# Editing an antibody Fv against a Streptomyces SUKH-3 domain-containing protein

Target, a SUKH-3 domain-containing protein from Streptomyces: MDFTSGLTPTTMAALRLAGWFPGRCVDVSSDVQSLEGQGYVPSPVTTDFLASFRGLKIGPAREDGPNFINGEPFFVDAVGVGGRHQDEASVIGSVIGGSWFPVGWWLSYSHVFMRQDGAVAAYANGLIWSLGSTPGEGLDLMVSADRPLICVHAPNGMKPWPK

Starting Fv, numbered sequentially along each chain: VH: QVQLKESGPGLVAPSQSLSITCTVSGFSLDDYAVSWIRQPPGKGLEWLGVIFAQGFTLYNSAFLSRLSISKDNSKSQVFLKMNSLQTDDTAIYYCVRRRGSRMDVWGAGTTVTVSS VL: DVLMTQTPLSLPVSLGDQASISCRSSQSFSPLIADYLLEWYLQKPGQSPQLLIYKASNRFSGVPDRFSGSGSGTDFTLKINRVEAEDLGLYYCFQRGEKDSTFGGGTKLEIK

All structures and effects were computed, not measured, with each outcome drawn from comparing predicted interfaces.

## Round 1

VH R98→E reversed the charge of a CDR-H3 residue that only grazed target Y109. The variant ranked far lower than the starting design, which remained the working design. It could not be placed reliably on the target. So light a contact does not explain the loss, though the arginine may have supported the loop's shape.

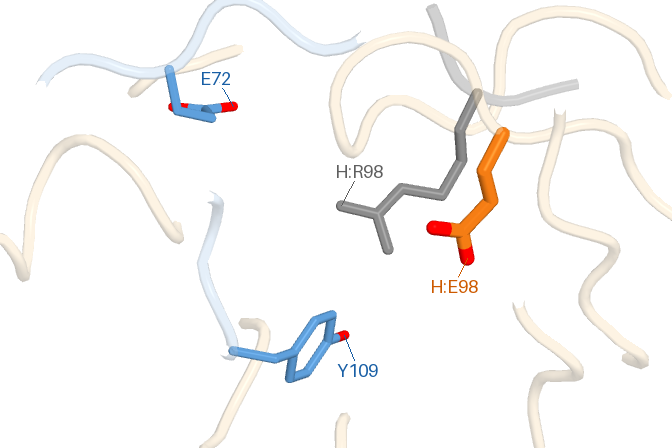
VH R98→E near target E72 and Y109, with the old side chain gray, the new one orange and target residues blue. Throughout, dashed lines are the polar contacts of just the one model drawn; the text follows the consensus of the predictions, so the two can differ.

## Round 2

VL S30→D/L32→K/G97→Q changed CDR-L1 and CDR-L3. VL S30 had brushed target D77, VL L32 had rested against target G55, K57 and F75, and VL G97 had grazed target Y109.

Predicted affinity decreased sharply, and the edits were dropped. No dependable bound structure emerged. An aspartate near target D77 and a lysine near target K57 could both cause repulsion, but no edit could be blamed individually.

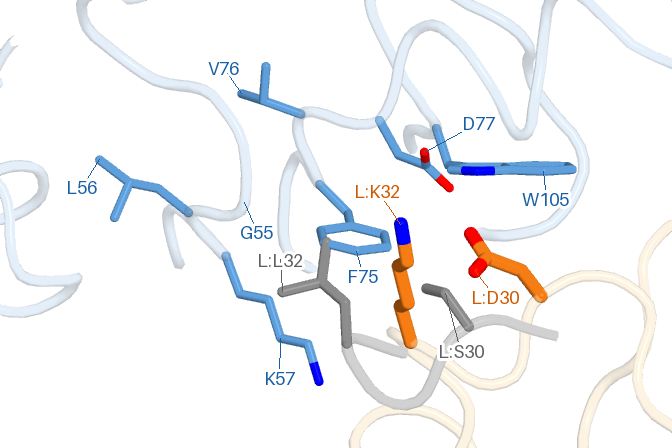
VL L32→K and S30→D, with target G55, K57, F75 and D77.

## Round 3

In VH R99→K/VL I33→D, the CDR-H3 arginine had formed salt bridges with target E63 and D64, and the CDR-L1 isoleucine had lain against target F75 and W105.

Computed binding went down steeply, so the working design stood. The variant's placement was uncertain. Lysine kept the charge without arginine's broad hydrogen-bonding group, while aspartate brought a charge to an aromatic patch. Either could have been costly.

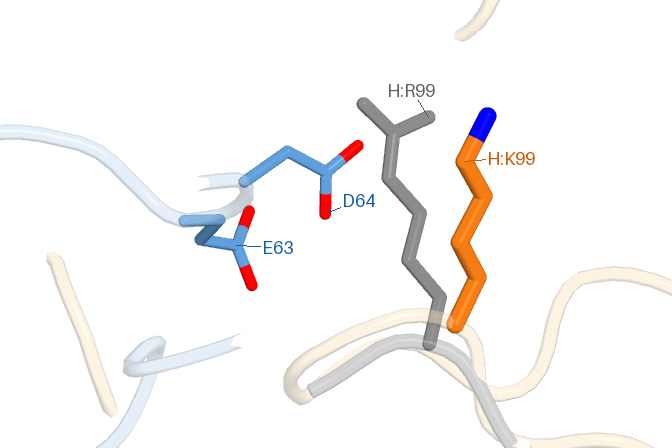
VH R99→K beside target E63 and D64.

## Round 4

VL S30→N revisited the CDR-L1 serine at the fringe of target D77. This variant ranked far lower and was set aside, again without a trustworthy binding geometry. Asparagine is neutral, so charge repulsion could not account for this loss. Together with round 2, it suggested that the loop needs serine's small size or conformational preferences.

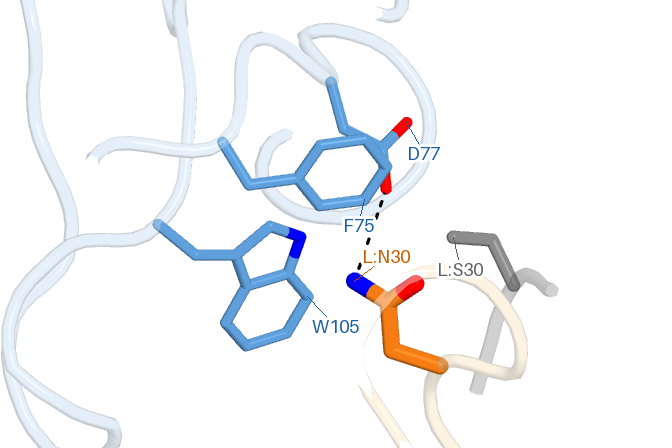
VL S30→N near target F75, D77 and W105.

## Round 5

VH F52→P/VL R96→A replaced a CDR-H2 ring that leaned on target Y109 and a CDR-L3 arginine that formed a salt bridge with target E72 and a hydrogen bond with target S108.

Predicted affinity decreased, and neither edit was kept. The complex could not be modelled with confidence. Losing the aromatic contact, the charge pair or both was a plausible cause.

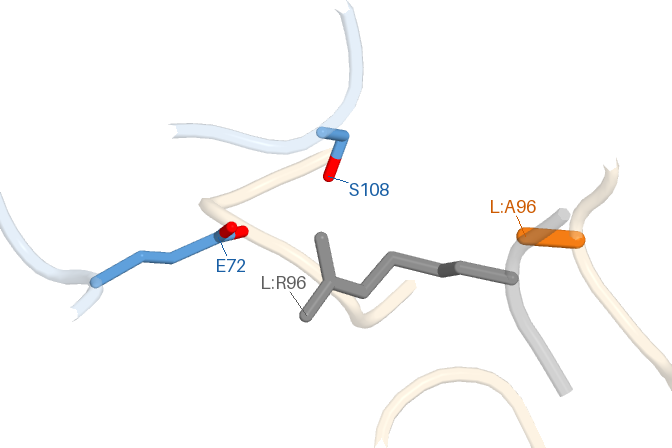
VL R96→A beside target E72 and S108.

## Round 6

VH A53→P/L58→K altered CDR-H2, where the alanine had no consistent target contact and the leucine sat against target Y109.

The pair ranked higher and became the working design. VH P53 now met target W161, while VH K58 only skimmed target Y109 and N125. Proline may have stiffened the loop while offering a nonpolar ring to the tryptophan, although its contribution was not separated from the lysine's.

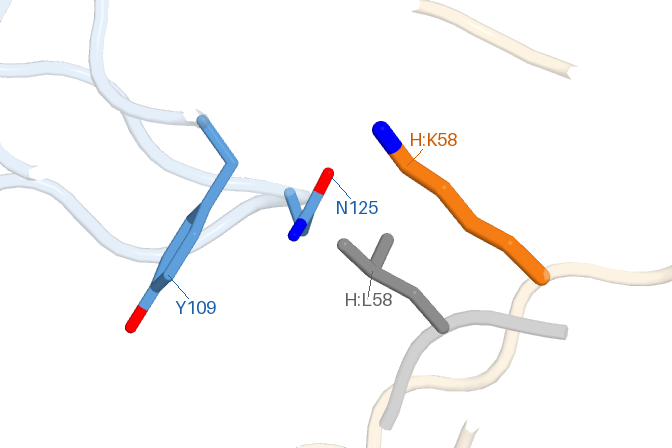
VH L58→K near target Y109 and N125.

## Round 7

VL F29→Y added a hydroxyl to a CDR-L1 ring that lightly touched target R84 and W105. Computed binding went up, and the edit was carried forward.

The tyrosine settled against target R84, on a helix, and VH Y32 gained contact with target N70. Aromatic rings pair well with arginine, so closer packing may have helped in this setting. No hydrogen bond from the hydroxyl was seen.

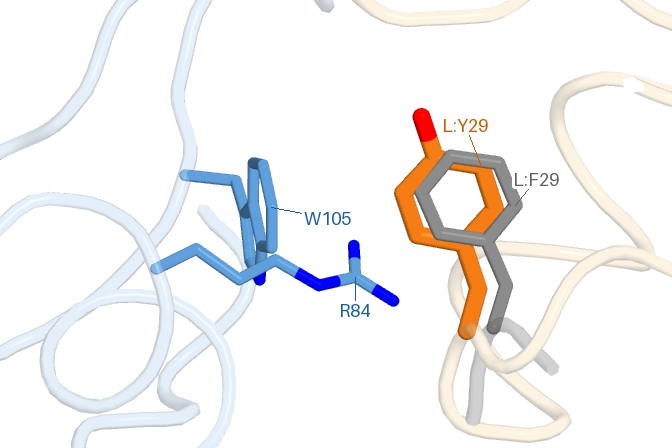
VL F29→Y beside target R84 and W105.

## Round 8

VH Y32→Q/G100→T changed a CDR-H1 tyrosine lying against target I69 and N70, and a CDR-H3 glycine whose backbone hydrogen-bonded to target N70. The result ranked far below the working design and was discarded.

VH Q32 barely reached target I69, and VH T100 contacted target E72 in place of the bond to N70. VH D31 lost its contacts with target I69 and N70, as did VL I33 with target D77. Removing the ring or crowding the glycine position probably disturbed the fit along this target loop.

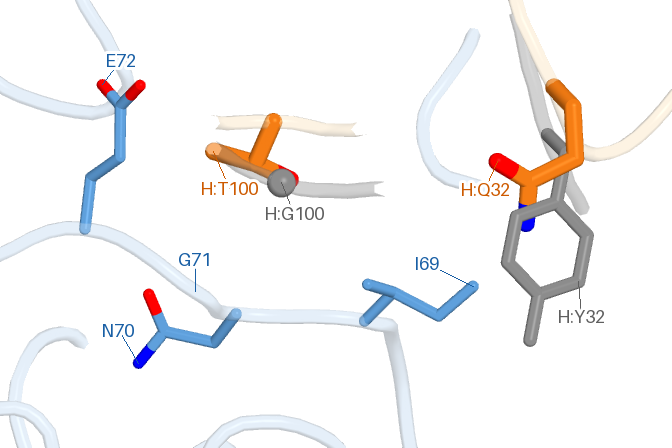
VH G100→T and Y32→Q along target I69, N70, G71 and E72.

## Round 9

Before VH Q54→L/S101→A, the CDR-H2 glutamine had nestled among target L127, K159 and W161, and the CDR-H3 serine had grazed target E72. A large decrease in predicted affinity left the working design unchanged.

VH L54 contacted target W129 and W161, while VH A101 still only grazed target E72. VH P53 lost target W161, and VH D31 and Y32 both lost target N70. The branched leucine may have displaced CDR-H2, though the serine's missing hydroxyl could also have mattered.

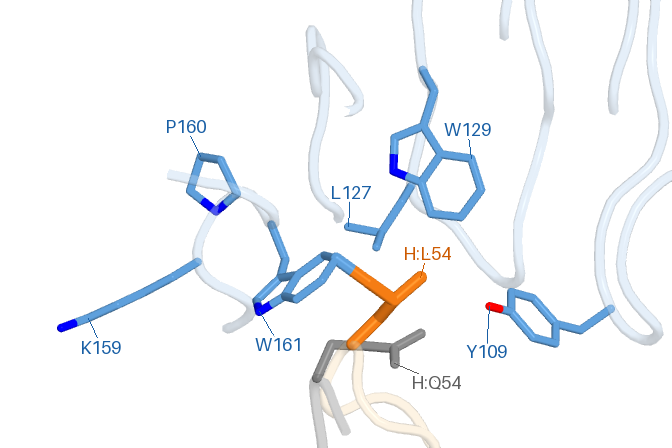
VH Q54→L among target L127, W129, K159 and W161.

## Round 10

VH D31→S/Q54→P/VL Y29→F included a reversal of round 7. VH D31 had contacted target I69 and made a backbone hydrogen bond with target N70. VH Q54 had touched target L127, K159 and W161, and VL Y29 had leaned on target R84.

Computed binding went up, and all three edits entered the working design. VH P54 fitted against target Y109 and W161, VL F29 against target W105, and VH S31 only brushed target I69. VH F52 gained contact with target S108, VH K58 hydrogen-bonded to that residue's backbone, and VL E98 drew closer to target R84. Meanwhile VH Y32 lost target N70, and VL Y36 lost its packing with target E72.

Consecutive prolines may have shaped CDR-H2 to suit the target's aromatic rings, but no edit was isolated. The VL tyrosine was evidently dispensable in this combination.

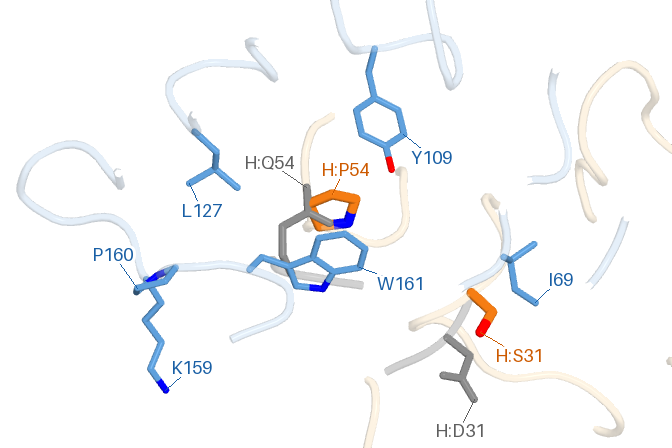
VH Q54→P and D31→S, with target I69, Y109, L127 and W161.

## Round 11

VH S31→M/F56→A/VL E98→Q touched both chains. VH S31 had brushed target I69, and VH F56 in CDR-H2 had covered target Y109, A124, N125, L127 and M158. VL E98 in CDR-L3 had a salt bridge with target R84, a hydrogen bond with target H85 and packing against target W105.

The variant ranked much lower and was not kept. VH A56 retained only target N125, and VL Q98 merely skimmed target G80, R84 and H85. VH M31 lay against target I69 and VH P53 reached target Y109, but these gains apparently could not offset losing a broad nonpolar contact and a charge pair.

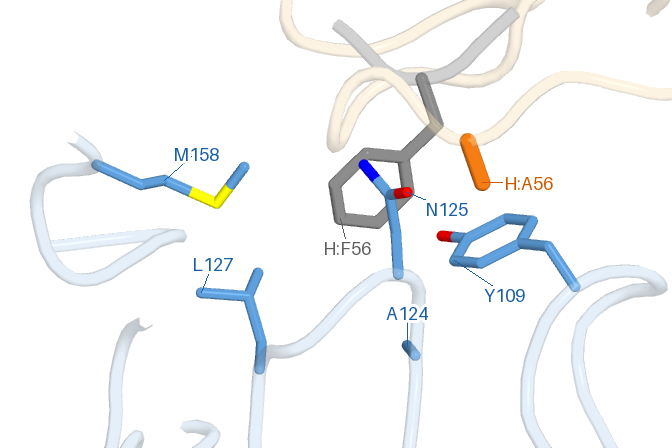
VH F56→A beside target Y109, A124, N125, L127 and M158.

## Round 12

VH S31→Y/F52→W enlarged the serine near target I69 and the phenylalanine against target S108 and Y109. Predicted affinity decreased, so the working design stayed.

VH Y31 made fuller contact with target I69, and VH W52 kept the same partners. VH K58 lost its bond to target S108, and VL E98 its packing with target R84. The extra bulk may have nudged the Fv out of position.

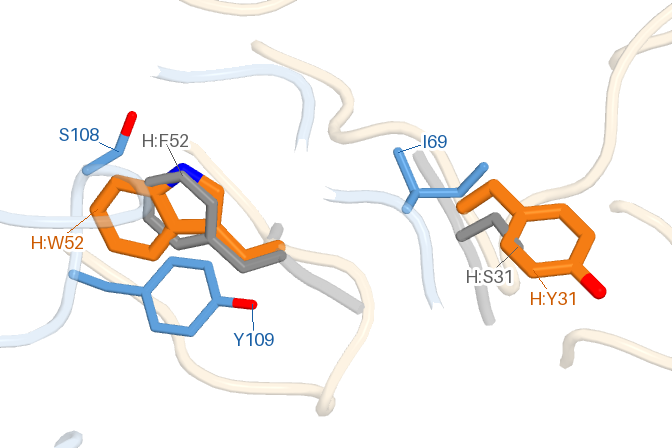
VH F52→W and S31→Y, with target I69, S108 and Y109.

## Round 13

VH D30→W/VL Y36→Q replaced a CDR-H1 aspartate at the edge of target W161 and a CDR-L1 tyrosine resting on target P73 and F75. Computed binding went down, and the pair was dropped.

VH W30 lay against target W161 and made a backbone hydrogen bond with it. VL Q36 touched target K57 and F75 but not P73. VH P54 took over target L127 from VH F56, and VL F29 gained a backbone hydrogen bond with target R84. The VH K58 bond and VL E98 packing were lost as in round 12. Removing the ring from target P73 may have outweighed the gains, though the tryptophan could also have been responsible.

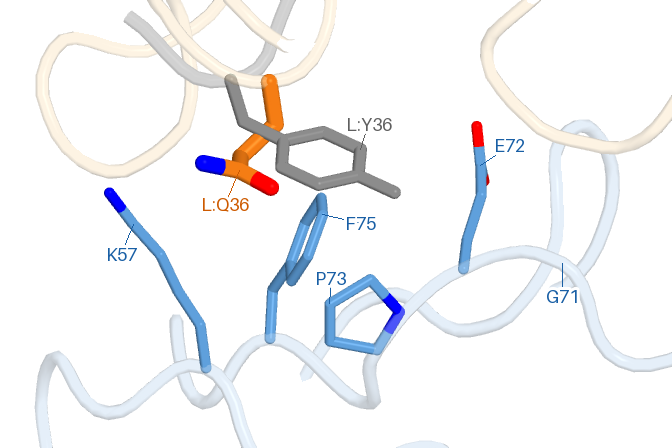
VL Y36→Q near target K57, P73 and F75.

## Round 14

VH T57→S/VL D100→E made conservative changes in CDR-H2 and CDR-L3, where neither residue consistently touched the target. This pair ranked higher and became the working design.

Neither new side chain made a stable contact. VH D30 gained a hydrogen bond with target W161, and target L127 passed from VH F56 to VH P54. VH F52 and K58 both lost target S108, so the lysine's bond was evidently not essential. The contacts did not clearly explain the gain, which may have come from loop adjustments.

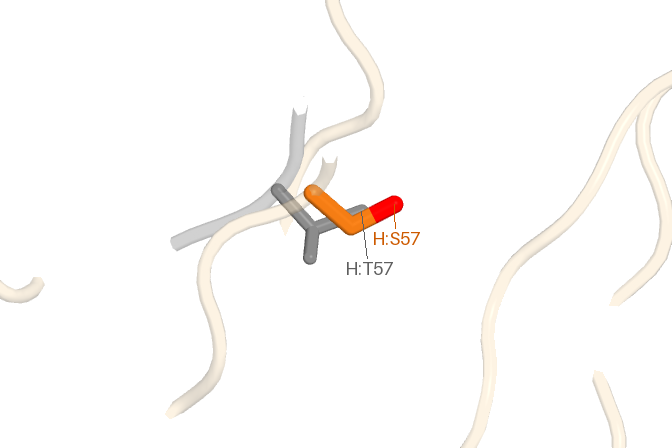
VH T57→S, with no target residue close enough to be drawn.

## The resulting design

The round 14 design was the best overall, ranking far higher than the start with a confidently predicted interface. It carried VH D31→S/A53→P/Q54→P/T57→S/L58→K and VL D100→E.

Final sequence: VH: QVQLKESGPGLVAPSQSLSITCTVSGFSLDSYAVSWIRQPPGKGLEWLGVIFPPGFSKYNSAFLSRLSISKDNSKSQVFLKMNSLQTDDTAIYYCVRRRGSRMDVWGAGTTVTVSS VL: DVLMTQTPLSLPVSLGDQASISCRSSQSFSPLIADYLLEWYLQKPGQSPQLLIYKASNRFSGVPDRFSGSGSGTDFTLKINRVEAEDLGLYYCFQRGEKESTFGGGTKLEIK

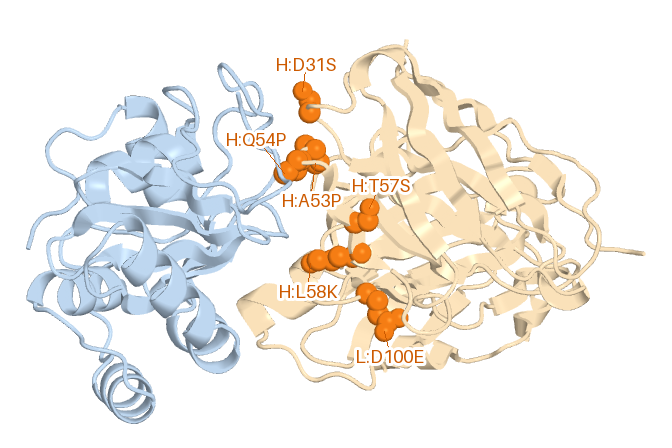
The whole final complex, with the target pale blue, the binder pale orange and side chains that differ from the start as orange spheres.

## What the predictions favor

The predictions favor compact prolines at VH 53 and 54 against target Y109 and W161, flanked by phenylalanines at VH 52 and 56. VH D30 adds hydrogen bonding to target W161, and VH Y32 covers target I69. Nonpolar VL L32 and I33 and aromatic VL Y36 suit the surface formed by target G55, K57, P73, F75 and W105.

Complementary charges complete the modelled interface: VH R99 with target E63, VL R96 with target E72, VL D35 with target K57, and VL E98 with target R84.

The clearest things to avoid are glutamate at VH 98 and asparagine at VL 30, each very costly alone despite little original contact. Evidence from combined edits also argues against bulk at VH 31, 52 and 100, leucine at VH 54, charges at VL 32 and 33, and removing the contacting rings or salt bridges.